Mutating a nanobody against a PqqD family protein

The target is a PqqD family protein from Bacillota, or possibly one domain of it.

Target sequence: MRLIEDHILRRVHGNVVLVPLSDNETDFKGMIVLNHSGEFVCRMLQQDTNRERLIEGLALEYEMKPEQVAADLDAFLSELDACHILIR

Starting nanobody, numbered sequentially rather than by an antibody scheme: QVQLQESGGGLVQAGGSLRLSCAASGRLSIFSLLGWYRQAPGKERELVATIDSGGITNYADSVRGRFTIARDNAKNTVYLQMNSLNPEDTAVYYCNAIRRGRGLNILFEYWGQGTQVTVSS

All structures and outcomes here are computed predictions, with no affinity measurements behind them.

1. What does Gly101Ile, in the nanobody's CDR3 loop, do to the starting design? Prediction: The mutant ranks far lower. Gly101 only grazes the target's Glu79, and with isoleucine there is no reliable model of the complex. Glycine may allow a loop shape or a close approach that a branched side chain cannot. The starting design remains the parent sequence, the best so far and the basis for the next mutant.

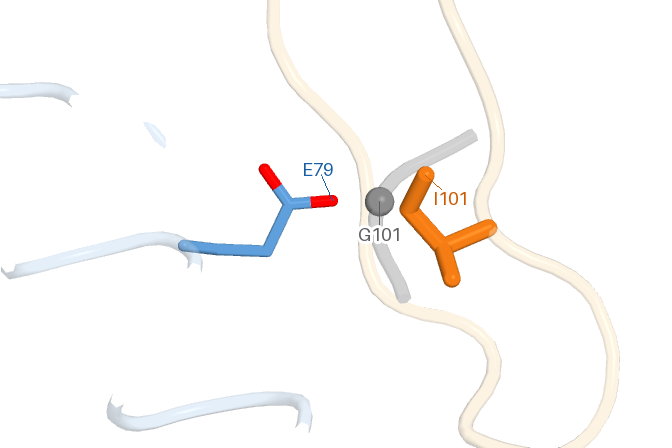
Gly101Ile laid onto the parent's pose near target Glu79, with the old side chain in gray, the new one in orange and target residues in blue. Dashes in these pictures mark polar contacts in a single prediction; some don't hold up in repeat predictions, and the text doesn't count them.

2. How does Leu107Ile, further along CDR3, fare? Prediction: It comes out ahead and becomes the parent sequence. Both residues touch the target's Val33 and form a backbone-to-backbone hydrogen bond with it. Elsewhere, the binder's Ile106 gains contact with target Glu79, while its Arg102 loses a backbone hydrogen bond to target Phe76. These contacts do not clearly explain the gain, though isoleucine's preference for an extended backbone may suit pairing with the strand that carries Val33.

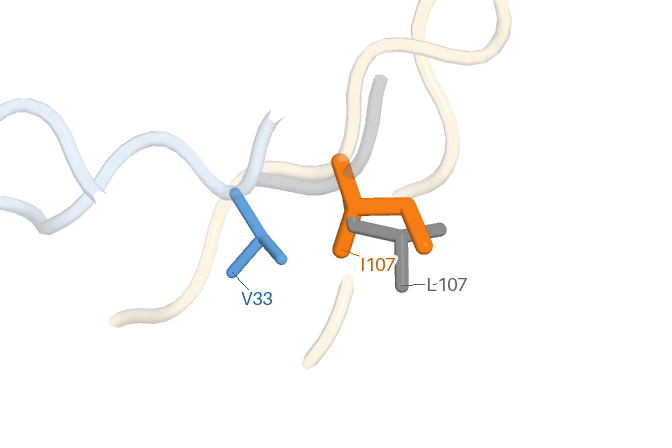
Leu107Ile beside target Val33.

3. What happens when Ile106Met and Glu109Val are made together in CDR3? Prediction: The pair is predicted to improve binding, and both mutations are carried forward. Met106 meets the same target residues as isoleucine did: Ile32, Phe76 and Glu79. Val109 keeps the backbone hydrogen bond to target Met31 and now also rests against that residue, a plausible nonpolar match. The binder's Arg102 also regains its bond to Phe76. Neither mutation is tested alone, so the credit cannot be assigned.

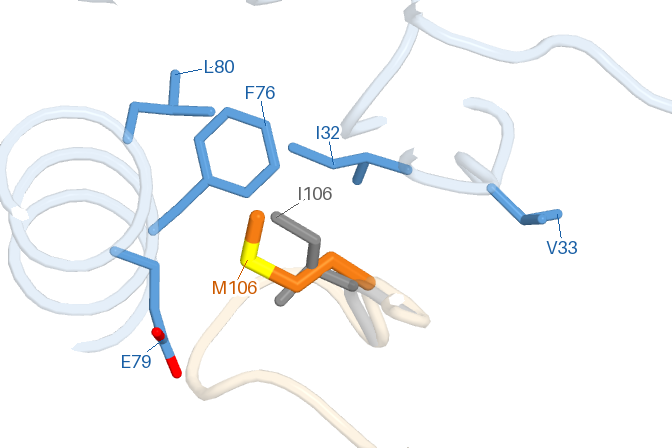
Ile106Met among target Ile32, Val33, Phe76, Glu79 and Leu80.

4. What is the effect of Ile107Gly? Prediction: Binding is predicted to be greatly reduced, and the parent sequence stays. Ile107 hydrogen-bonds through its backbone to target Val33, whereas the mutant cannot be placed on the target with confidence. Glycine has the atoms to make that bond, so the side chain probably matters too, by covering Val33 or keeping this stretch extended.

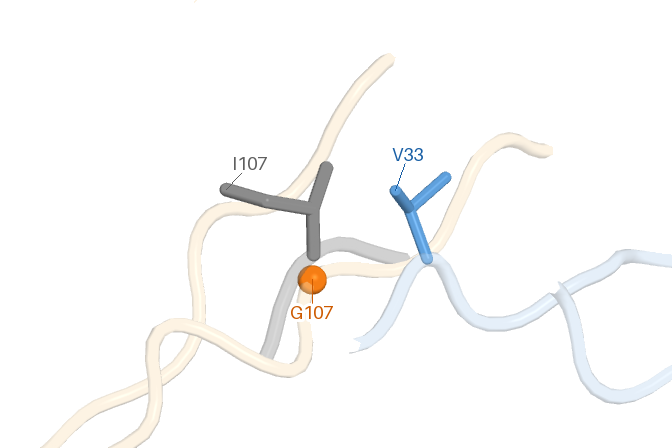
Ile107Gly laid onto the parent's pose at target Val33.

5. Where does Gly103Glu, also in CDR3, rank? Prediction: Far below the parent sequence, which is kept. Gly103 sits lightly against Asp72, Ala75 and Phe76 on a target helix, and the glutamate mutant has no dependable binding mode. A long side chain may not fit so near the helix, and its negative charge could be unwelcome beside Asp72.

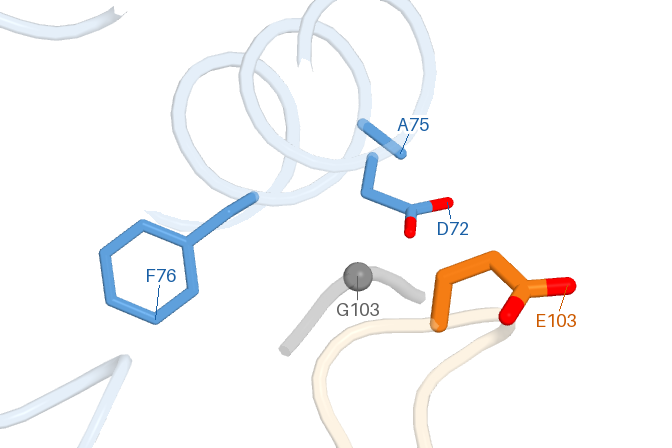
Gly103Glu near target Asp72, Ala75 and Phe76.

6. What about Gly103Thr combined with Leu104Ile? Prediction: This mutant falls far behind and is set aside. In the parent sequence, Gly103 skims the helix while Leu104 nestles among target Ser37, Gly38, Val41, Asp72 and Phe76, its backbone hydrogen-bonding to Asn35 and Asp72. No convincing complex emerges for the mutant. Both new residues branch right next to the backbone, which could crowd the loop, but either might be responsible.

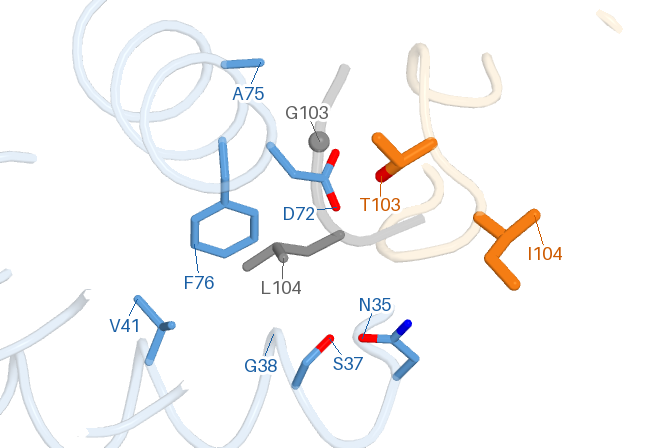
Gly103Thr and Leu104Ile laid onto the parent's pose, with target Asn35, Ser37, Gly38, Val41, Asp72, Ala75 and Phe76.

7. How does Leu104Phe compare with the parent sequence? Prediction: It ranks higher and takes over as parent. Phe104 keeps the backbone hydrogen bond to target Asn35 and the contacts with Ser37, Gly38, Asp72 and Phe76. It gives up Val41 and the hydrogen bond to Asp72, but reaches Leu58 and Leu73. The larger, flat ring seems to fill a hydrophobic pocket between the target's helices more fully than leucine does.

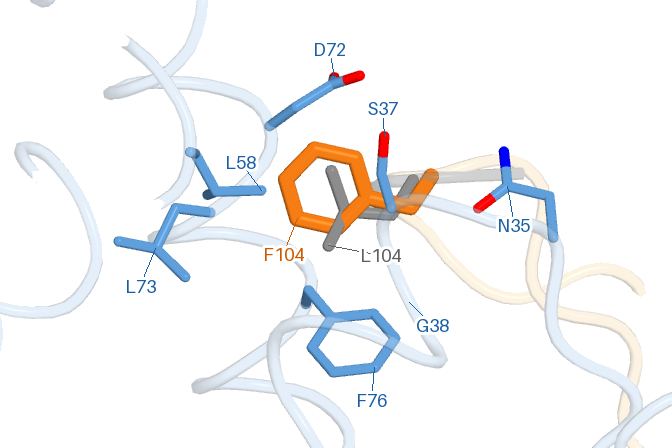
Leu104Phe among target Asn35, Ser37, Gly38, Leu58, Asp72, Leu73 and Phe76.

8. What comes of pairing Asn105Asp with Ile107Leu in CDR3? Prediction: Predicted binding is essentially unchanged, and neither mutation is kept. Asp105, like the asparagine before it, only brushes target Val33 and Asn35, which may be why a charge is tolerated there. Leu107 retains the backbone bond to Val33 but no longer nestles against it. Since isoleucine outranked leucine earlier, the mutations might offset each other, though this pair cannot show that.

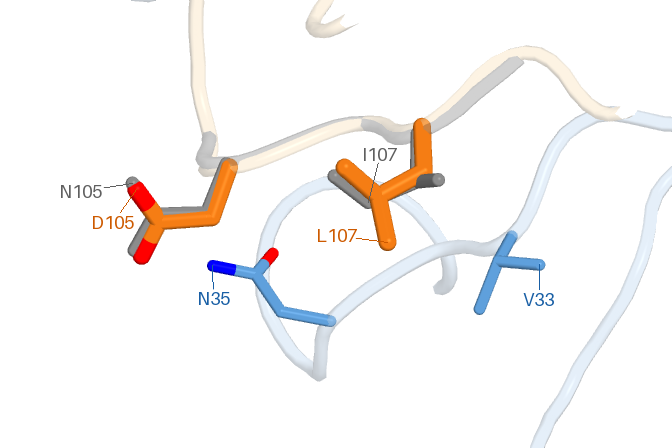
Asn105Asp and Ile107Leu beside target Val33 and Asn35.

9. What does Phe104Arg do? Prediction: It is predicted to impair binding severely, so phenylalanine stays. The parent's ring lies against target Leu58, Leu73 and Phe76, while the arginine mutant finds no trustworthy fit. Target Asp72 might look like a salt-bridge partner, but much of the pocket is nonpolar, and burying a charge there is probably costly.

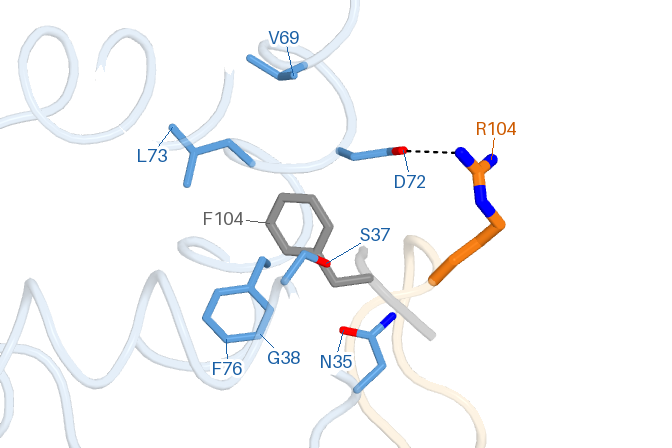
Phe104Arg with target Asn35, Ser37, Gly38, Val69, Asp72, Leu73 and Phe76.

10. And how does Phe104His fare? Prediction: The mutant comes out far behind, leaving the parent sequence in place. Phenylalanine's pocket contacts give way to an uncertain placement of the whole nanobody. Histidine is also flat and aromatic, but it is smaller, and its ring nitrogens need hydrogen-bond partners that the target's leucines cannot supply. A ring alone appears insufficient.

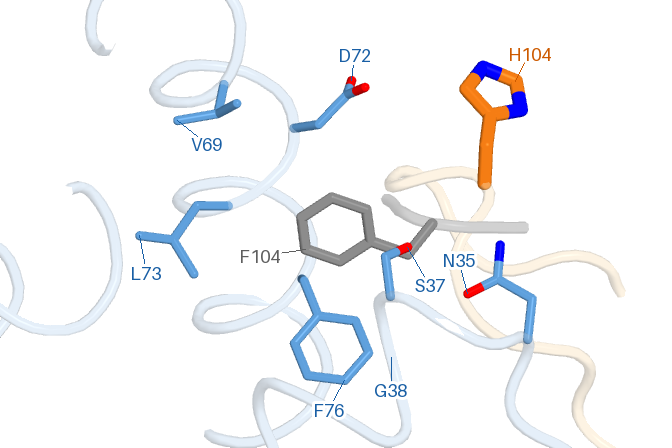
Phe104His with target Asn35, Ser37, Gly38, Val69, Asp72, Leu73 and Phe76.

11. What follows from making Arg102Gly and Phe104Ser together? Prediction: Predicted binding is sharply reduced, and both mutations are discarded. In the parent sequence, Arg102 forms a salt bridge with target Glu79 and hydrogen-bonds to Phe76, Ser78 and Glu79, while Phe104 occupies the pocket. The mutant yields no credible complex. Glycine cannot make the salt bridge and serine is small and polar, so either change could account for the drop.

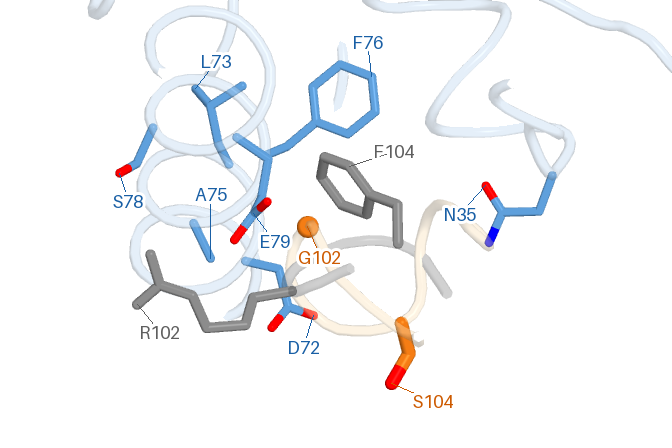
Arg102Gly and Phe104Ser with target Asn35, Asp72, Leu73, Ala75, Phe76, Ser78 and Glu79.

12. How does Phe104Trp with Ile107Glu rank? Prediction: Much lower than the parent sequence, which stands. Trp104 keeps all of phenylalanine's target partners and adds Val41. Glu107 keeps the backbone bond to target Val33 but loses the close contact with it. A charged residue with less preference for strands may be the problem, or tryptophan may strain the pocket. The contacts do not explain so large a fall, and neither mutation is tested separately.

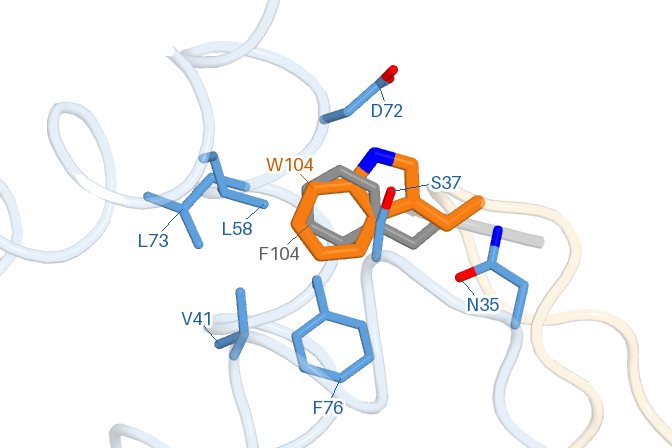
Phe104Trp among target Asn35, Ser37, Val41, Leu58, Asp72, Leu73 and Phe76.

13. What is the outcome of Gly101Glu? Prediction: The mutant trails far behind, and glycine is retained. Where Gly101 hardly meets target Glu79, Glu101 presses against it, bringing like charges together. The binder's Arg102 loses its salt bridge and other contacts with Glu79, although Met106 picks up target Leu80. Repulsion probably contributes, but uncharged isoleucine also ranked far lower here, suggesting a more general need for glycine's size or flexibility.

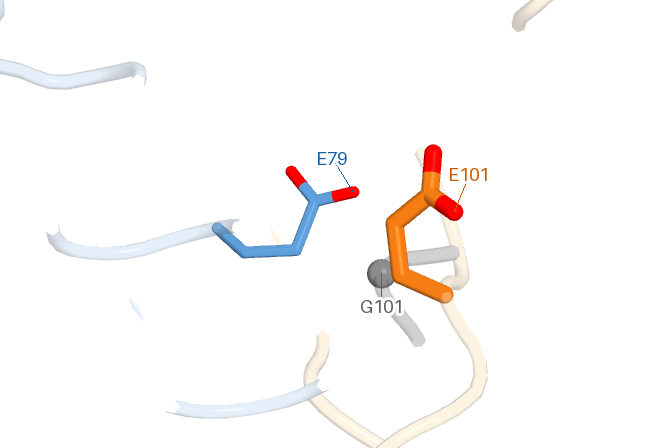
Gly101Glu beside target Glu79.

14. What does Phe104Ile do on its own? Prediction: Binding is predicted to be heavily impaired, so the parent sequence is unchanged. Ile104 still touches target Ser37, Asp72, Leu73 and Phe76, but loses Gly38 and Leu58, and its backbone bonds to Asp72 instead of Asn35. The binder's Arg102 also loses some contact with target Glu79. Leucine, equally large and nonpolar, supported a bound model earlier, so isoleucine's branching may seat the loop differently.

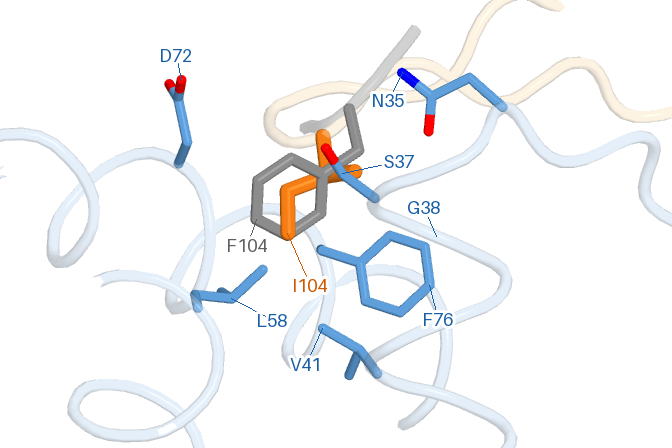
Phe104Ile with target Asn35, Ser37, Gly38, Val41, Leu58, Asp72 and Phe76.

15. How does Phe108Glu, later in CDR3, turn out? Prediction: It ranks far lower and is not adopted. Phe108 lies against target Phe28, Ile32, Glu79 and Cys83, whereas the mutant's position on the target cannot be established. Glutamate removes a ring from a largely nonpolar patch and would put a negative charge near Glu79, both likely penalties.

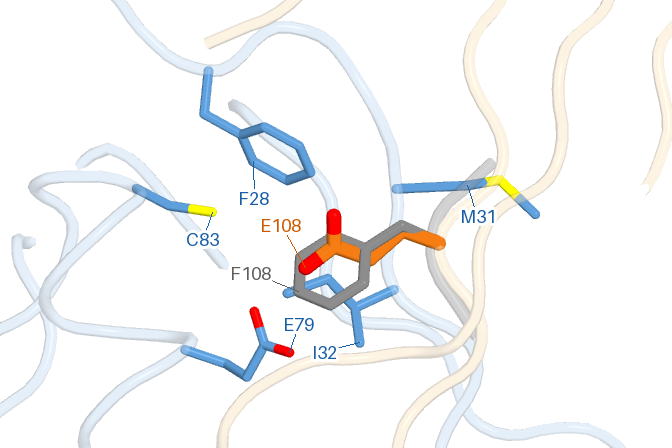
Phe108Glu laid onto the parent's pose, with target Phe28, Met31, Ile32, Glu79 and Cys83.

16. What happens with Gly103Ile? Prediction: Predicted binding is strongly reduced, and Gly103 stays. Glycine's light touch on target Asp72, Ala75 and Phe76 is replaced by no well-defined complex. Glutamate had the same effect, so charge cannot be the whole story. Limited room, or a backbone turn that favors glycine, would fit both results and the threonine-containing mutant too.

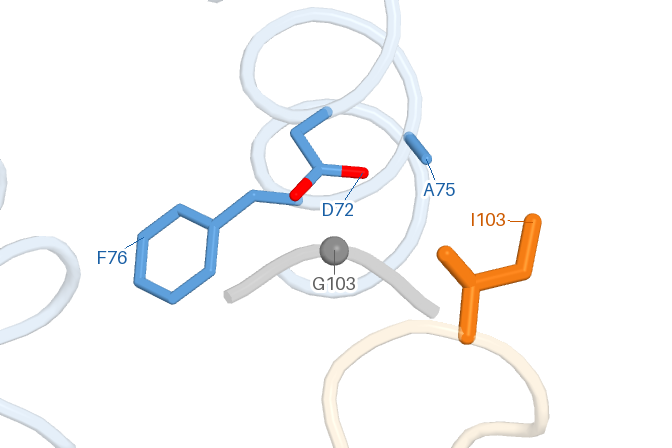
Gly103Ile laid onto the parent's pose near target Asp72, Ala75 and Phe76.

17. Where does Phe108Tyr land? Prediction: It comes out behind the parent sequence and is not kept. Tyr108 still meets target Phe28, Ile32 and Glu79 but loses Cys83. The binder's Met106 shifts from Glu79 toward target Leu34, Asn35 and Gly38, while its Phe104 loses Gly38 and Leu58. The added hydroxyl may fit poorly in this patch and nudge the loop, loosening the pocket contacts as well.

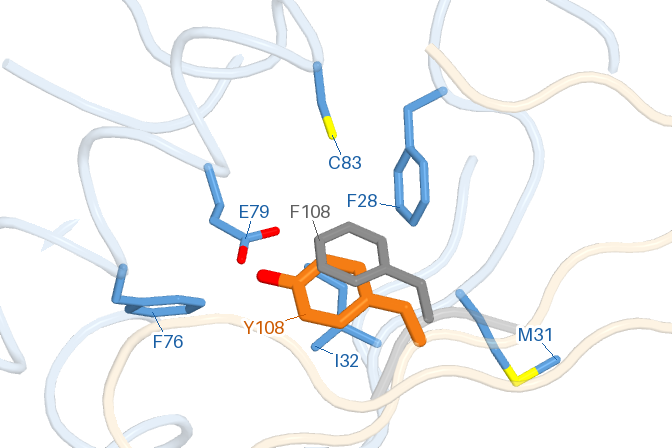
Phe108Tyr with target Phe28, Met31, Ile32, Phe76, Glu79 and Cys83.

The best design overall is the mutant from trial 7, carrying Leu104Phe, Ile106Met, Leu107Ile and Glu109Val. It ranks far higher than the starting design, and its interface is predicted with confidence.

Final sequence: QVQLQESGGGLVQAGGSLRLSCAASGRLSIFSLLGWYRQAPGKERELVATIDSGGITNYADSVRGRFTIARDNAKNTVYLQMNSLNPEDTAVYYCNAIRRGRGFNMIFVYWGQGTQVTVSS

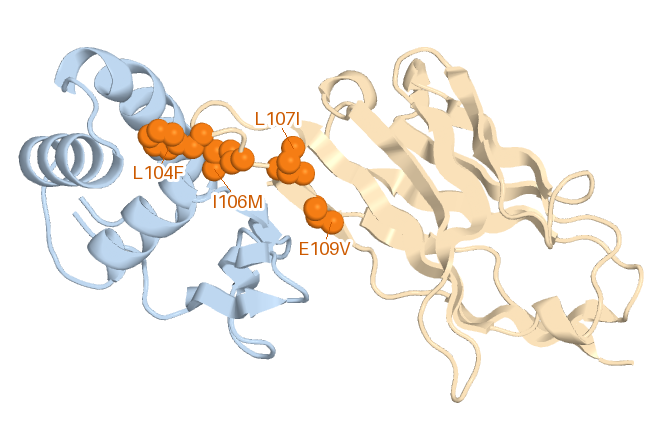
The whole final complex, with the target in pale blue, the binder in pale orange and side chains that differ from the start as orange spheres.

Against this target, the predictions favor a CDR3 that fills hydrophobic sites and pairs its backbone with a target strand. Binder position 104 does best with phenylalanine, reaching target Leu58, Leu73 and Phe76. Position 108 also favors phenylalanine, against target Phe28, Ile32 and Cys83. Isoleucine suits position 107, pairing with target Val33, while Met106 and Val109, favored as a pair, cover target Ile32 and Met31 respectively.

Around this core, the binder's Arg99 and Arg102 form modelled salt bridges with target Glu79, and its Tyr110 and framework Gln1 touch target Phe28, though none of these is tested alone. The predictions argue against replacing the glycines at 101 and 103, placing acidic side chains near Glu79, and using glycine at 107. They also disfavor polar residues or isoleucine at 104, and even an added hydroxyl at 108.